# Reading a nanobody interface on an MTTase N-terminal domain

The starting design is a 126-residue nanobody that lays its CDR3 loop along a strand of the target, with CDR1 and CDR2 touching nearby. The target is the MTTase N-terminal domain of tRNA-2-methylthio-N(6)-dimethylallyladenosine synthase from Protochlamydia amoebophila. All structures and binding effects here come from computation, and none has been measured.

Target sequence: KKFFVKTYGCQMNELDSEIMIGQLENRGLTRSHDENDADLLIFNTCSIRDLAERKVMGKLGKLGLTKQSQAIIGVTGCMANAKKDSLFQKLPHIDFVLGTNNIHDLNHVLDEVLA

Starting nanobody: QVQLVESGGGLVQAGGSLRLSCAVSGRTSRIKATGWFRQAPGKEREFVATIFLRSGRTLYADSVKGRFTISRDTAKNMVFLQMNSLKIEDTALYYCAVAVILWGEELTDEEDFAYWGQGTQVTVSS

Folding the sequences together gives this model.
């Protein structure tokens, strides 16, 4: 199975992305740099900034419209601080959300969304 | 959407047992977890238990740990709450709820759950 990680914003998110990539590779997944060729899509944002958040929300909205219903979609980083009702209403196709302090919990979330 | 119907509530003596059921129907393919919450008269609704449907992992409020067991029947889209050693303070309206987004590894807050049932009354008498 293939995974795609897109990191938005600051340099601190790049470390979190490296941690997640390591966890995913340890589970036997292969990294893809093409979001259309992946079974798991993770969008990692830096700390809360309006521009980065708007770019992520736009991207996730487009993925919902393309009906990639088979792909598992996760959002990590500062978007975990957003109101849960607002995220669900706007982006109901997301499968999981992990905050910056919980990146190491990715394996527990993957146990719930992957076979 | 998703519809939830609770059943199994009723009147029971302290020390007794009840088994609650939550039947889930509709678009169930995206459901990740089912939880139970309860609301006693004059109090805020509080977390009781959650089960993660794929793994079977469970979470319990401290006040019910050891007495209540949450379980699932995936084939029937049902979740159960076995309540043993019931106390008067367990008297409440019990709600089941489902989460379609995993908000981290702990789903214990009302805001974690997208769809809710109407509740079933449990009354524990002395």
């Amino acid at each position: 199975k293939k995974f795609f990680v897109k990191t938005y914003g600051c340099q601190m998110n790049e470390l979190d992305s490296e941690i997640m990539i390591g966890q995913l590779e340890n589970r036997g997944l292969t990294r893809s740099h093409d979001e259309n060729d992946a079974d798991l899509l993770i969008f990692n944002t830096c700390s809360i900034r309006d521009l980065a958040e708007r770019k992520v929300m736009g991207k996730l909205g487009k993925l919902g419209l393309t009906k990639q219903s088979q792909a598992i979609i996760g959002v990590t980083g500062c978007m975990a601080n957003a109101k849960k009702d607002s995220l669900f209403q706007k982006l109901p196709h997301i499968d999981f959300v992990l905050g910056t302090n919980n990146i190491h919990d990715l394996n527990h979330v993957l146990d719930e969304v992957l076979a | 959407q998703v519809q939830l119907v609770e059943s199994g509530g009723g009147l029971v003596q302290a020390g007794g047992s009840l088994r609650l059921s939550c039947a889930v129907s509709g678009r169930t393919s995206r459901i990740k977890a089912t939880g139970w919450f309860r609301q006693a008269p004059g109090k805020e609704r509080e977390f009781v238990a959650t089960i993660f449907l794929r793994s079977g992992r469970t979470l319990y409020a401290d006040s019910v740990k050891g007495r209540f067991t949450i379980s699932r029947d995936t084939a029937k889209n049902m979740v159960f709450l076995q309540m043993n050693s019931l106390k008067i303070e367990d008297t409440a309206l019990y709600y089941c709820a489902v989460a379609v987004i995993l908000w981290g590894e702990e789903l214990t807050d009302e805001e974690d759950f997208a769809y809710w049932g109407q509740g079933t009354q449990v009354t524990v008498s002395s």

Residues are numbered sequentially along each chain, without an antibody numbering scheme. In CDR3, the binder's Leu102 and Gly104 make backbone hydrogen bonds to the target's Asp95–Val97 stretch, while its Val100, Ile101 and Trp103 rest on a surface that includes the target's Lys84, Leu87, Phe88 and Phe96. From CDR1, Arg30 and Lys32 form salt bridges with the target's Asp95. CDR2 gathers around the target's Glu112.

Each round mutates the running best and is compared with it.

## CDR1 and the surface around the target's Phe88

How does R30I + D109Q look for binding? Poor: predicted binding deteriorates, and the starting design remains the running best.

The binder's Arg30 pairs with the target's Asp95, lies against His93 and hydrogen-bonds to the backbone of Pro92 and Ile94. Isoleucine can offer neither the charge nor those hydrogen bonds, and the variant has no reliably modelled pose. The binder's Asp109, in CDR3, has no lasting target contact, which makes the arginine the likelier cause, but this round cannot separate the two mutations.

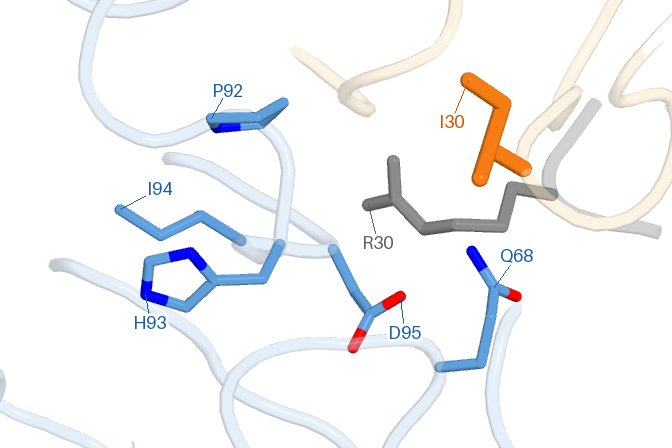
R30I beside the target's Pro92, His93, Ile94 and Asp95, with the old side chain gray, the new one orange and target residues blue. Here and below, any dashes link polar atoms that lie close in one sampled model; only those that persist from model to model count as bonds in the text.

What does V100M mean for binding? Predicted binding is essentially unaltered, so valine stays.

The binder's Val100 rests against the target's Phe88, and methionine does the same. Both are nonpolar and suit an aromatic ring, but the longer chain finds no additional partner.

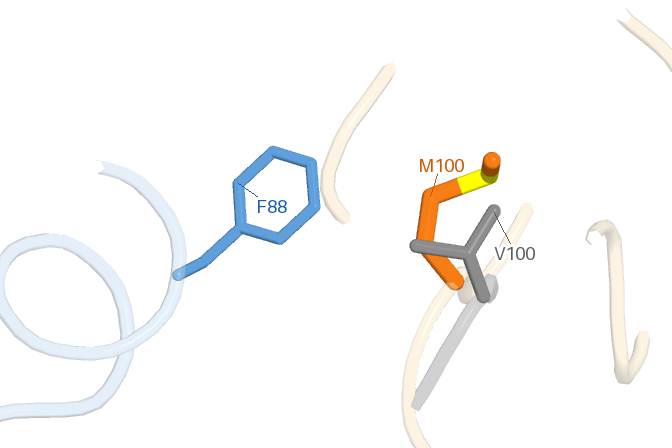
V100M next to the target's Phe88.

Should V100Y be a priority when choosing binders to make? There is no particular reason: computed binding is about the same, and the mutation is not kept.

Tyrosine also leans on the target's Phe88. Elsewhere, the binder's Ile101 gains contact with the target's Ile94, while its Arg30 and Ser55 lose backbone-mediated hydrogen bonds to Ile94 and Glu112, respectively. Position 100 appears to accept quite different sizes without rewarding extra bulk.

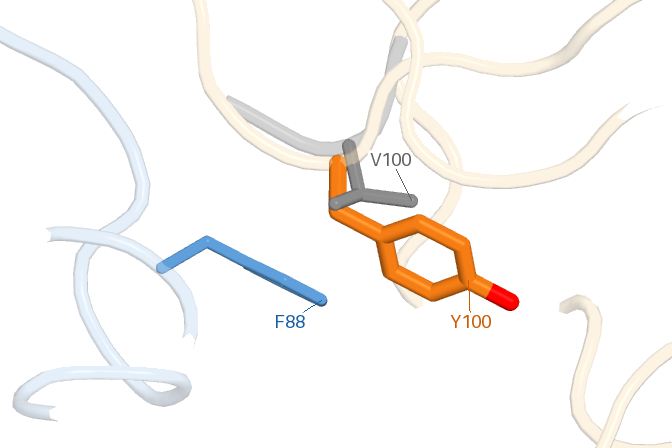
V100Y next to the target's Phe88.

## CDR2 and the central strand

Could S55T + A114S weaken the interaction? That is unlikely: the pair is predicted to strengthen it and becomes the running best.

In CDR2, threonine keeps the side-chain hydrogen bond that Ser55 makes to the target's Glu112. It gives up a backbone hydrogen bond but now packs against Asp111 and Glu112, plausibly helped by its extra methyl group. In CDR3, Ser114 touches the target's Phe88 just as alanine does. The binder's Ile101 also gains contact with the target's Ile94, and its Leu102 with Val113. Because the mutations arrive together, neither can take the credit alone.

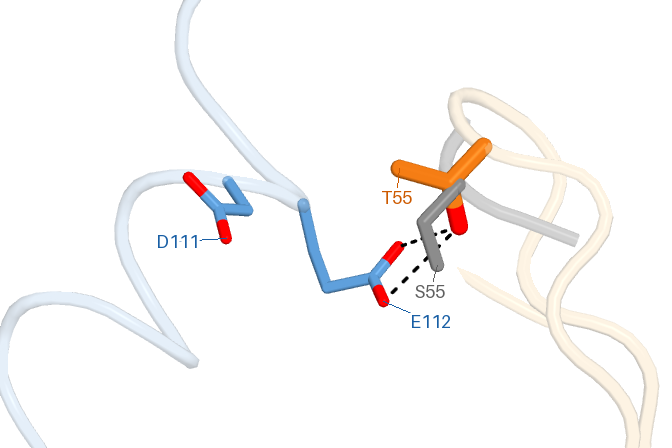
S55T beside the target's Asp111 and Glu112.

Would you expect L102R to destabilise the complex? Yes, the modelled complex is greatly destabilised, and leucine is retained.

The binder's Leu102 bonds through its backbone to the target's Asp95 and Val97, and its side chain sits among Phe96, Val109, Glu112 and Val113. With arginine, no dependable pose emerges. Glu112 might seem an inviting partner, but the site is mostly nonpolar and probably cannot accommodate a long, charged group.

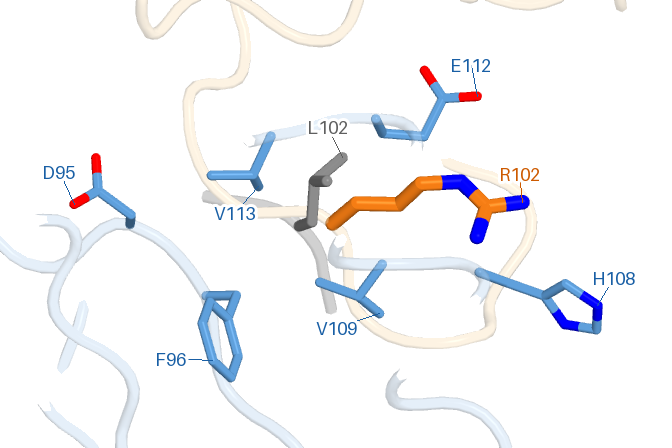
L102R among the target's Asp95, Phe96, His108, Val109, Glu112 and Val113.

Is L102Y enhancing, neutral or detrimental for affinity? It is predicted to be detrimental and is dropped.

Tyrosine preserves the backbone bonds and the contacts with the target's Phe96, Val109 and Glu112, but loses Val113. The binder's Glu105 also leaves the target's Asp105 and His108 for a salt bridge with Lys84. A rigid ring with a polar tip may fit this site less comfortably than leucine does.

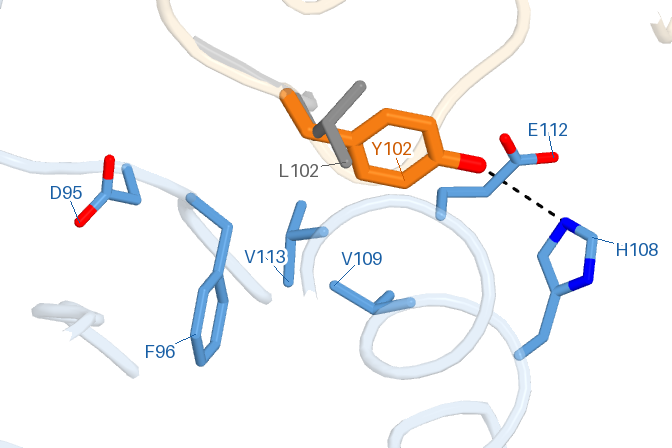
L102Y among the target's Asp95, Phe96, His108, Val109, Glu112 and Val113.

How does L107I look for binding? Promising: predicted binding improves, and the mutation joins the running best.

Neither leucine nor isoleucine at this CDR3 position touches the target consistently. The binder's Glu105 gains a backbone hydrogen bond to the target's Asp105, yet its Leu102 loses contact with Phe96 and Val113, and its Gly104 loses the backbone bond to Val97. These contacts do not explain the gain. Isoleucine branches close to the backbone and may influence the loop's shape, but that is conjecture.

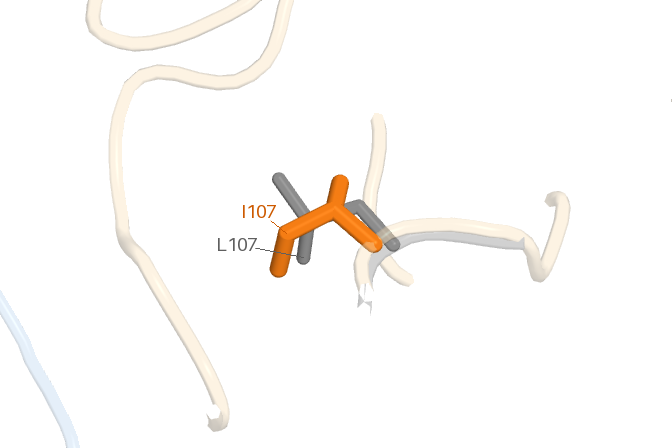
L107I, with no target residue near enough to be drawn.

## The target's Lys84–Asp95 region

What is the binding consequence of W103V? Computed binding is reduced, so tryptophan stays.

In CDR3, Trp103 spans the target's Lys84, Leu87 and Val97, and its backbone hydrogen-bonds to Asn102. Valine reaches only Lys84. The binder's Gly104 regains its bond to the target's Val97, Arg54 touches Val113, and Glu105 trades its backbone bond to Asp105 for a hydrogen bond to His108. These shifts apparently cannot replace the broad surface of the indole ring.

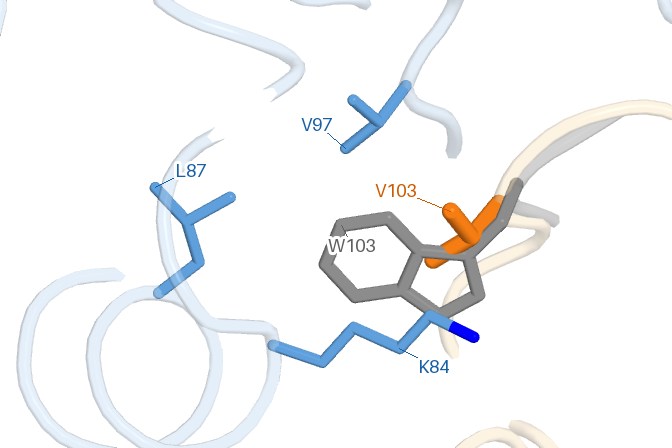
W103V facing the target's Lys84, Leu87 and Val97.

Should R30L be prioritized? No: binding is expected to fall, and arginine is retained.

Here the binder's Arg30 holds the target's Asp95 by a salt bridge and hydrogen-bonds to the backbone of His93 and Ile94. Leucine makes no persistent contact at all. CDR3 shifts too: Val100 loses the target's Phe88, Ile101 loses Ile94, and Trp103 exchanges Leu87 for Phe88. This round isolates position 30 and, in agreement with the earlier isoleucine variant, suggests that the target's loop needs a positively charged hydrogen-bond donor.

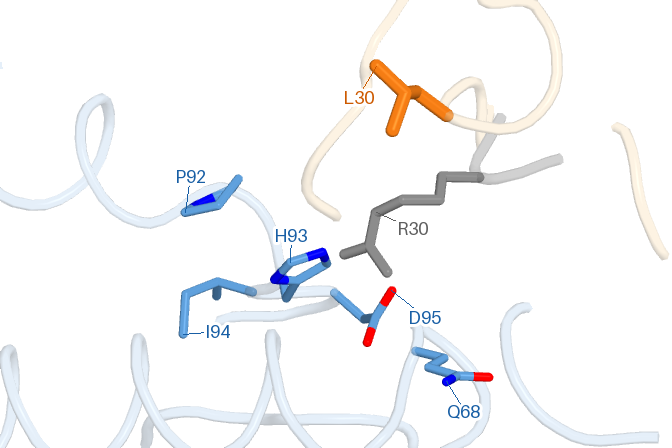
R30L beside the target's Pro92, His93, Ile94 and Asp95.

Could W103L weaken the interaction? Yes, it is predicted to weaken it greatly, and it is discarded.

Leucine keeps the target's Lys84 and Val97 but loses Leu87 and the backbone bond to Asn102. The binder's Glu105 also loses its backbone bond to the target's Asp105, while its Glu111 comes against Lys84. Both aliphatic replacements suggest that this surface prefers a large, flat ring. The contacts leave unexplained why leucine fares worse than the smaller valine.

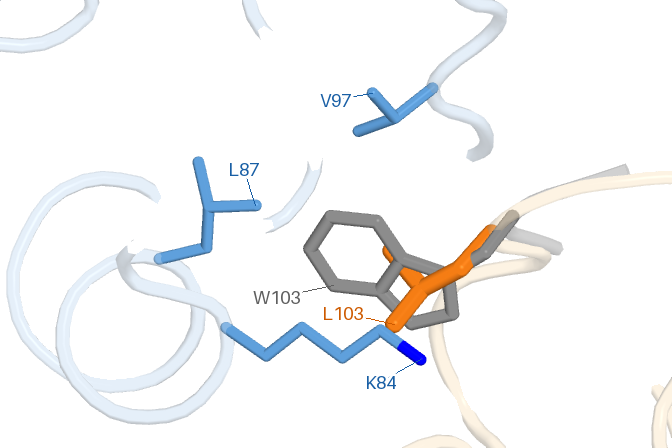
W103L facing the target's Lys84, Leu87 and Val97.

Would you expect I101G to destabilise the complex? Yes, the computed loss of stability is large, so isoleucine stays.

The binder's Ile101 nestles among the target's Phe88, Ile94 and Phe96, a thoroughly hydrophobic site. With glycine, the complex cannot be placed with confidence. Removing the side chain probably empties that site and may also loosen the backbone just before it pairs with the target's strand.

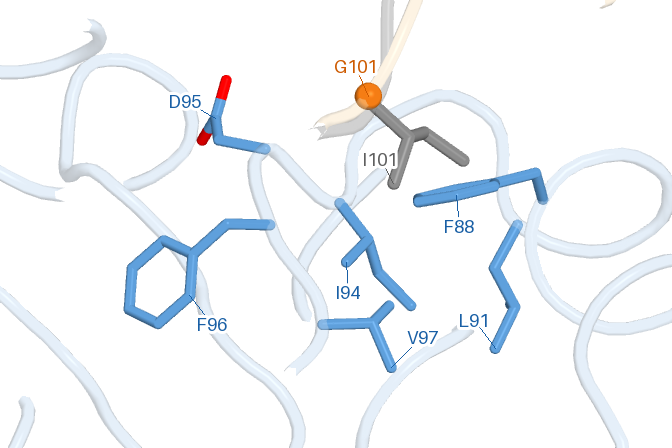
I101G among the target's Phe88, Leu91, Ile94, Asp95, Phe96 and Val97.

## CDR3 and the flanking helices

Is L102E + S114D enhancing, neutral or detrimental? It is predicted to be strongly detrimental, and neither mutation is carried forward.

The binder's Leu102 contacts the target's Val109 and Glu112, and its Ser114 contacts Phe88. The variant has no trustworthy pose. Glutamate would put a negative charge in a largely nonpolar site beside another glutamate, while aspartate would put one against an aromatic ring. Either could hurt, and their shares cannot be separated.

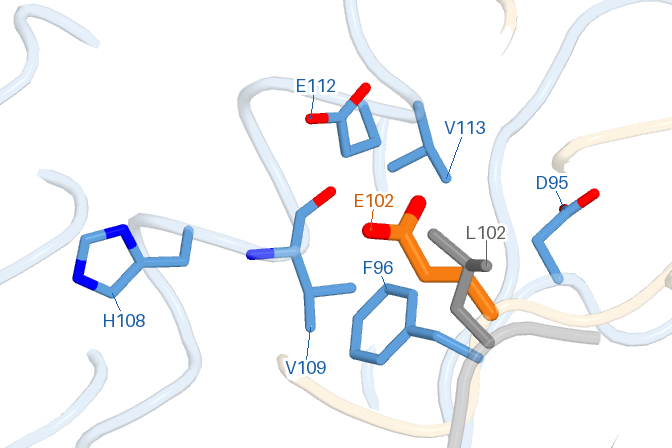
L102E, with the variant overlaid on the earlier design's pose, near the target's Asp95, Phe96, His108, Val109, Glu112 and Val113.

How does E105K look for binding? Promising: modelled binding improves, and this variant becomes the running best.

The binder's Glu105 sits close to the target's Asp105, bringing like charges together. Lysine keeps the backbone hydrogen bond to Asp105 and the packing against Asp105 and His108, while ending that repulsion. No new salt bridge appears, so the benefit probably comes from a better overall charge match with the same contacts preserved.

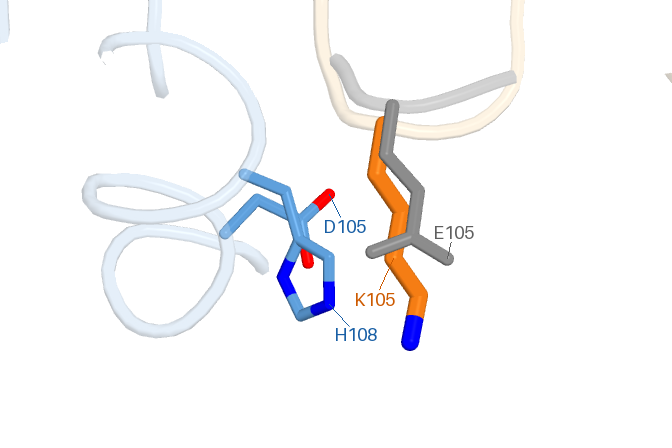
E105K beside the target's Asp105 and His108.

What does S114Q do to binding? Predicted binding hardly changes, and serine is kept.

Glutamine touches the target's Phe88 as serine does, and the binder's Trp103 picks up a contact with the target's Ala80, to no clear benefit. Position 114 seems to have room for uncharged side chains of different lengths.

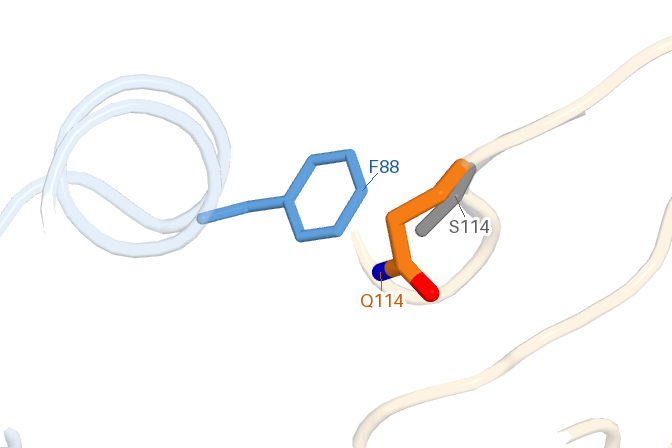
S114Q next to the target's Phe88.

On the current running best, does L102Y deserve priority? No: predicted binding falls, and leucine stays.

Tyrosine keeps the backbone bonds to the target's Asp95 and Val97 and the contacts with Val109 and Glu112. This time it even adds Phe96 and Val113, so the loss of Val113 in the earlier round cannot be the general explanation. The contacts do not account for the result, though an awkward fit of the ring would be consistent with both rounds. Touching more residues need not mean fitting better.

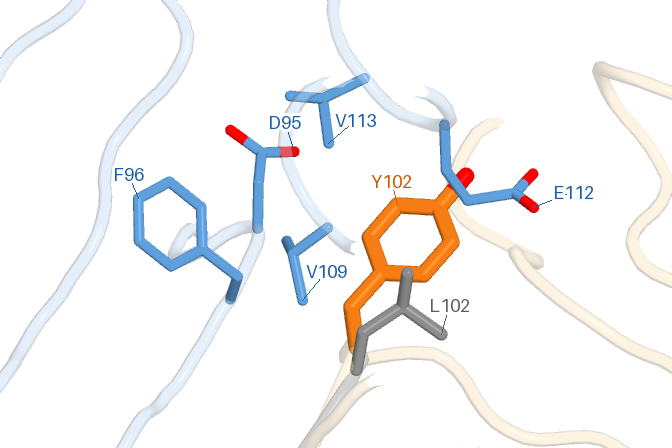
L102Y among the target's Asp95, Phe96, Val109, Glu112 and Val113.

Could K105Y weaken the interaction? Yes, it is expected to weaken it, and lysine is retained.

Tyrosine still lies against the target's Asp105 and His108 but loses the backbone hydrogen bond to Asp105. The binder's Trp103 also loses its bond to the target's Asn102, although Leu102 regains Val113 and Gly104 regains its bond to Val97. Since tyrosine carries no negative charge either, lysine likely offers more than relief from repulsion, perhaps through its positive charge or its flexibility.

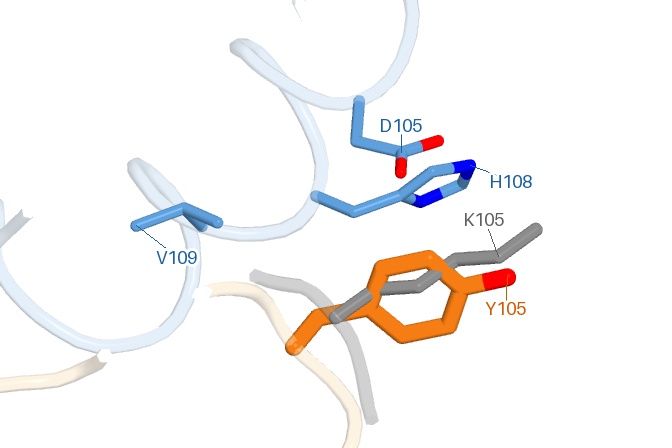
K105Y beside the target's Asp105, His108 and Val109.

## What this target wants from a binder

The best design overall carries S55T + L107I + E105K + A114S. It is predicted to bind far better than the starting design, with a confidently modelled interface.

Final nanobody: QVQLVESGGGLVQAGGSLRLSCAVSGRTSRIKATGWFRQAPGKEREFVATIFLRTGRTLYADSVKGRFTISRDTAKNMVFLQMNSLKIEDTALYYCAVAVILWGKEITDEEDFSYWGQGTQVTVSS

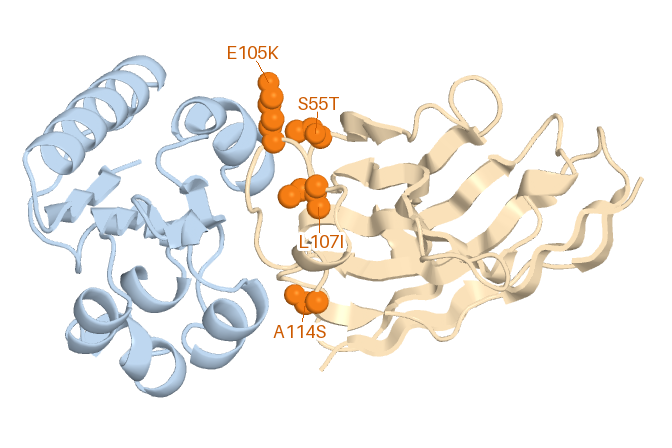
The whole final complex, with the target pale blue, the binder pale orange and the side chains that differ from the start as orange spheres.

The predictions favor a hydrophobic CDR3 core paired with the target's strand. At binder position 101, that means isoleucine among the target's Phe88, Ile94 and Phe96. At 102 it means leucine against Val109 and Glu112, and at 103 tryptophan across Lys84, Leu87 and Val97.

Around that core, they favor positive charge facing the target's acids: the binder's Arg30 at Asp95 and its Lys105 near Asp105. In the final model, the binder's Lys32 and Arg57 also form salt bridges with the target's Asp95 and Glu112, respectively, though neither is tested by mutation. Thr55 and Ser114 are supported only as a pair, and Ile107 seems to help indirectly. Binder positions 100 and 114, beside the target's Phe88, tolerate larger uncharged residues without gaining from them.

The predictions argue against an aliphatic residue at binder position 30, glycine at 101, a charged residue or tyrosine at 102, a smaller aliphatic side chain at 103, and glutamate or tyrosine in place of lysine at 105.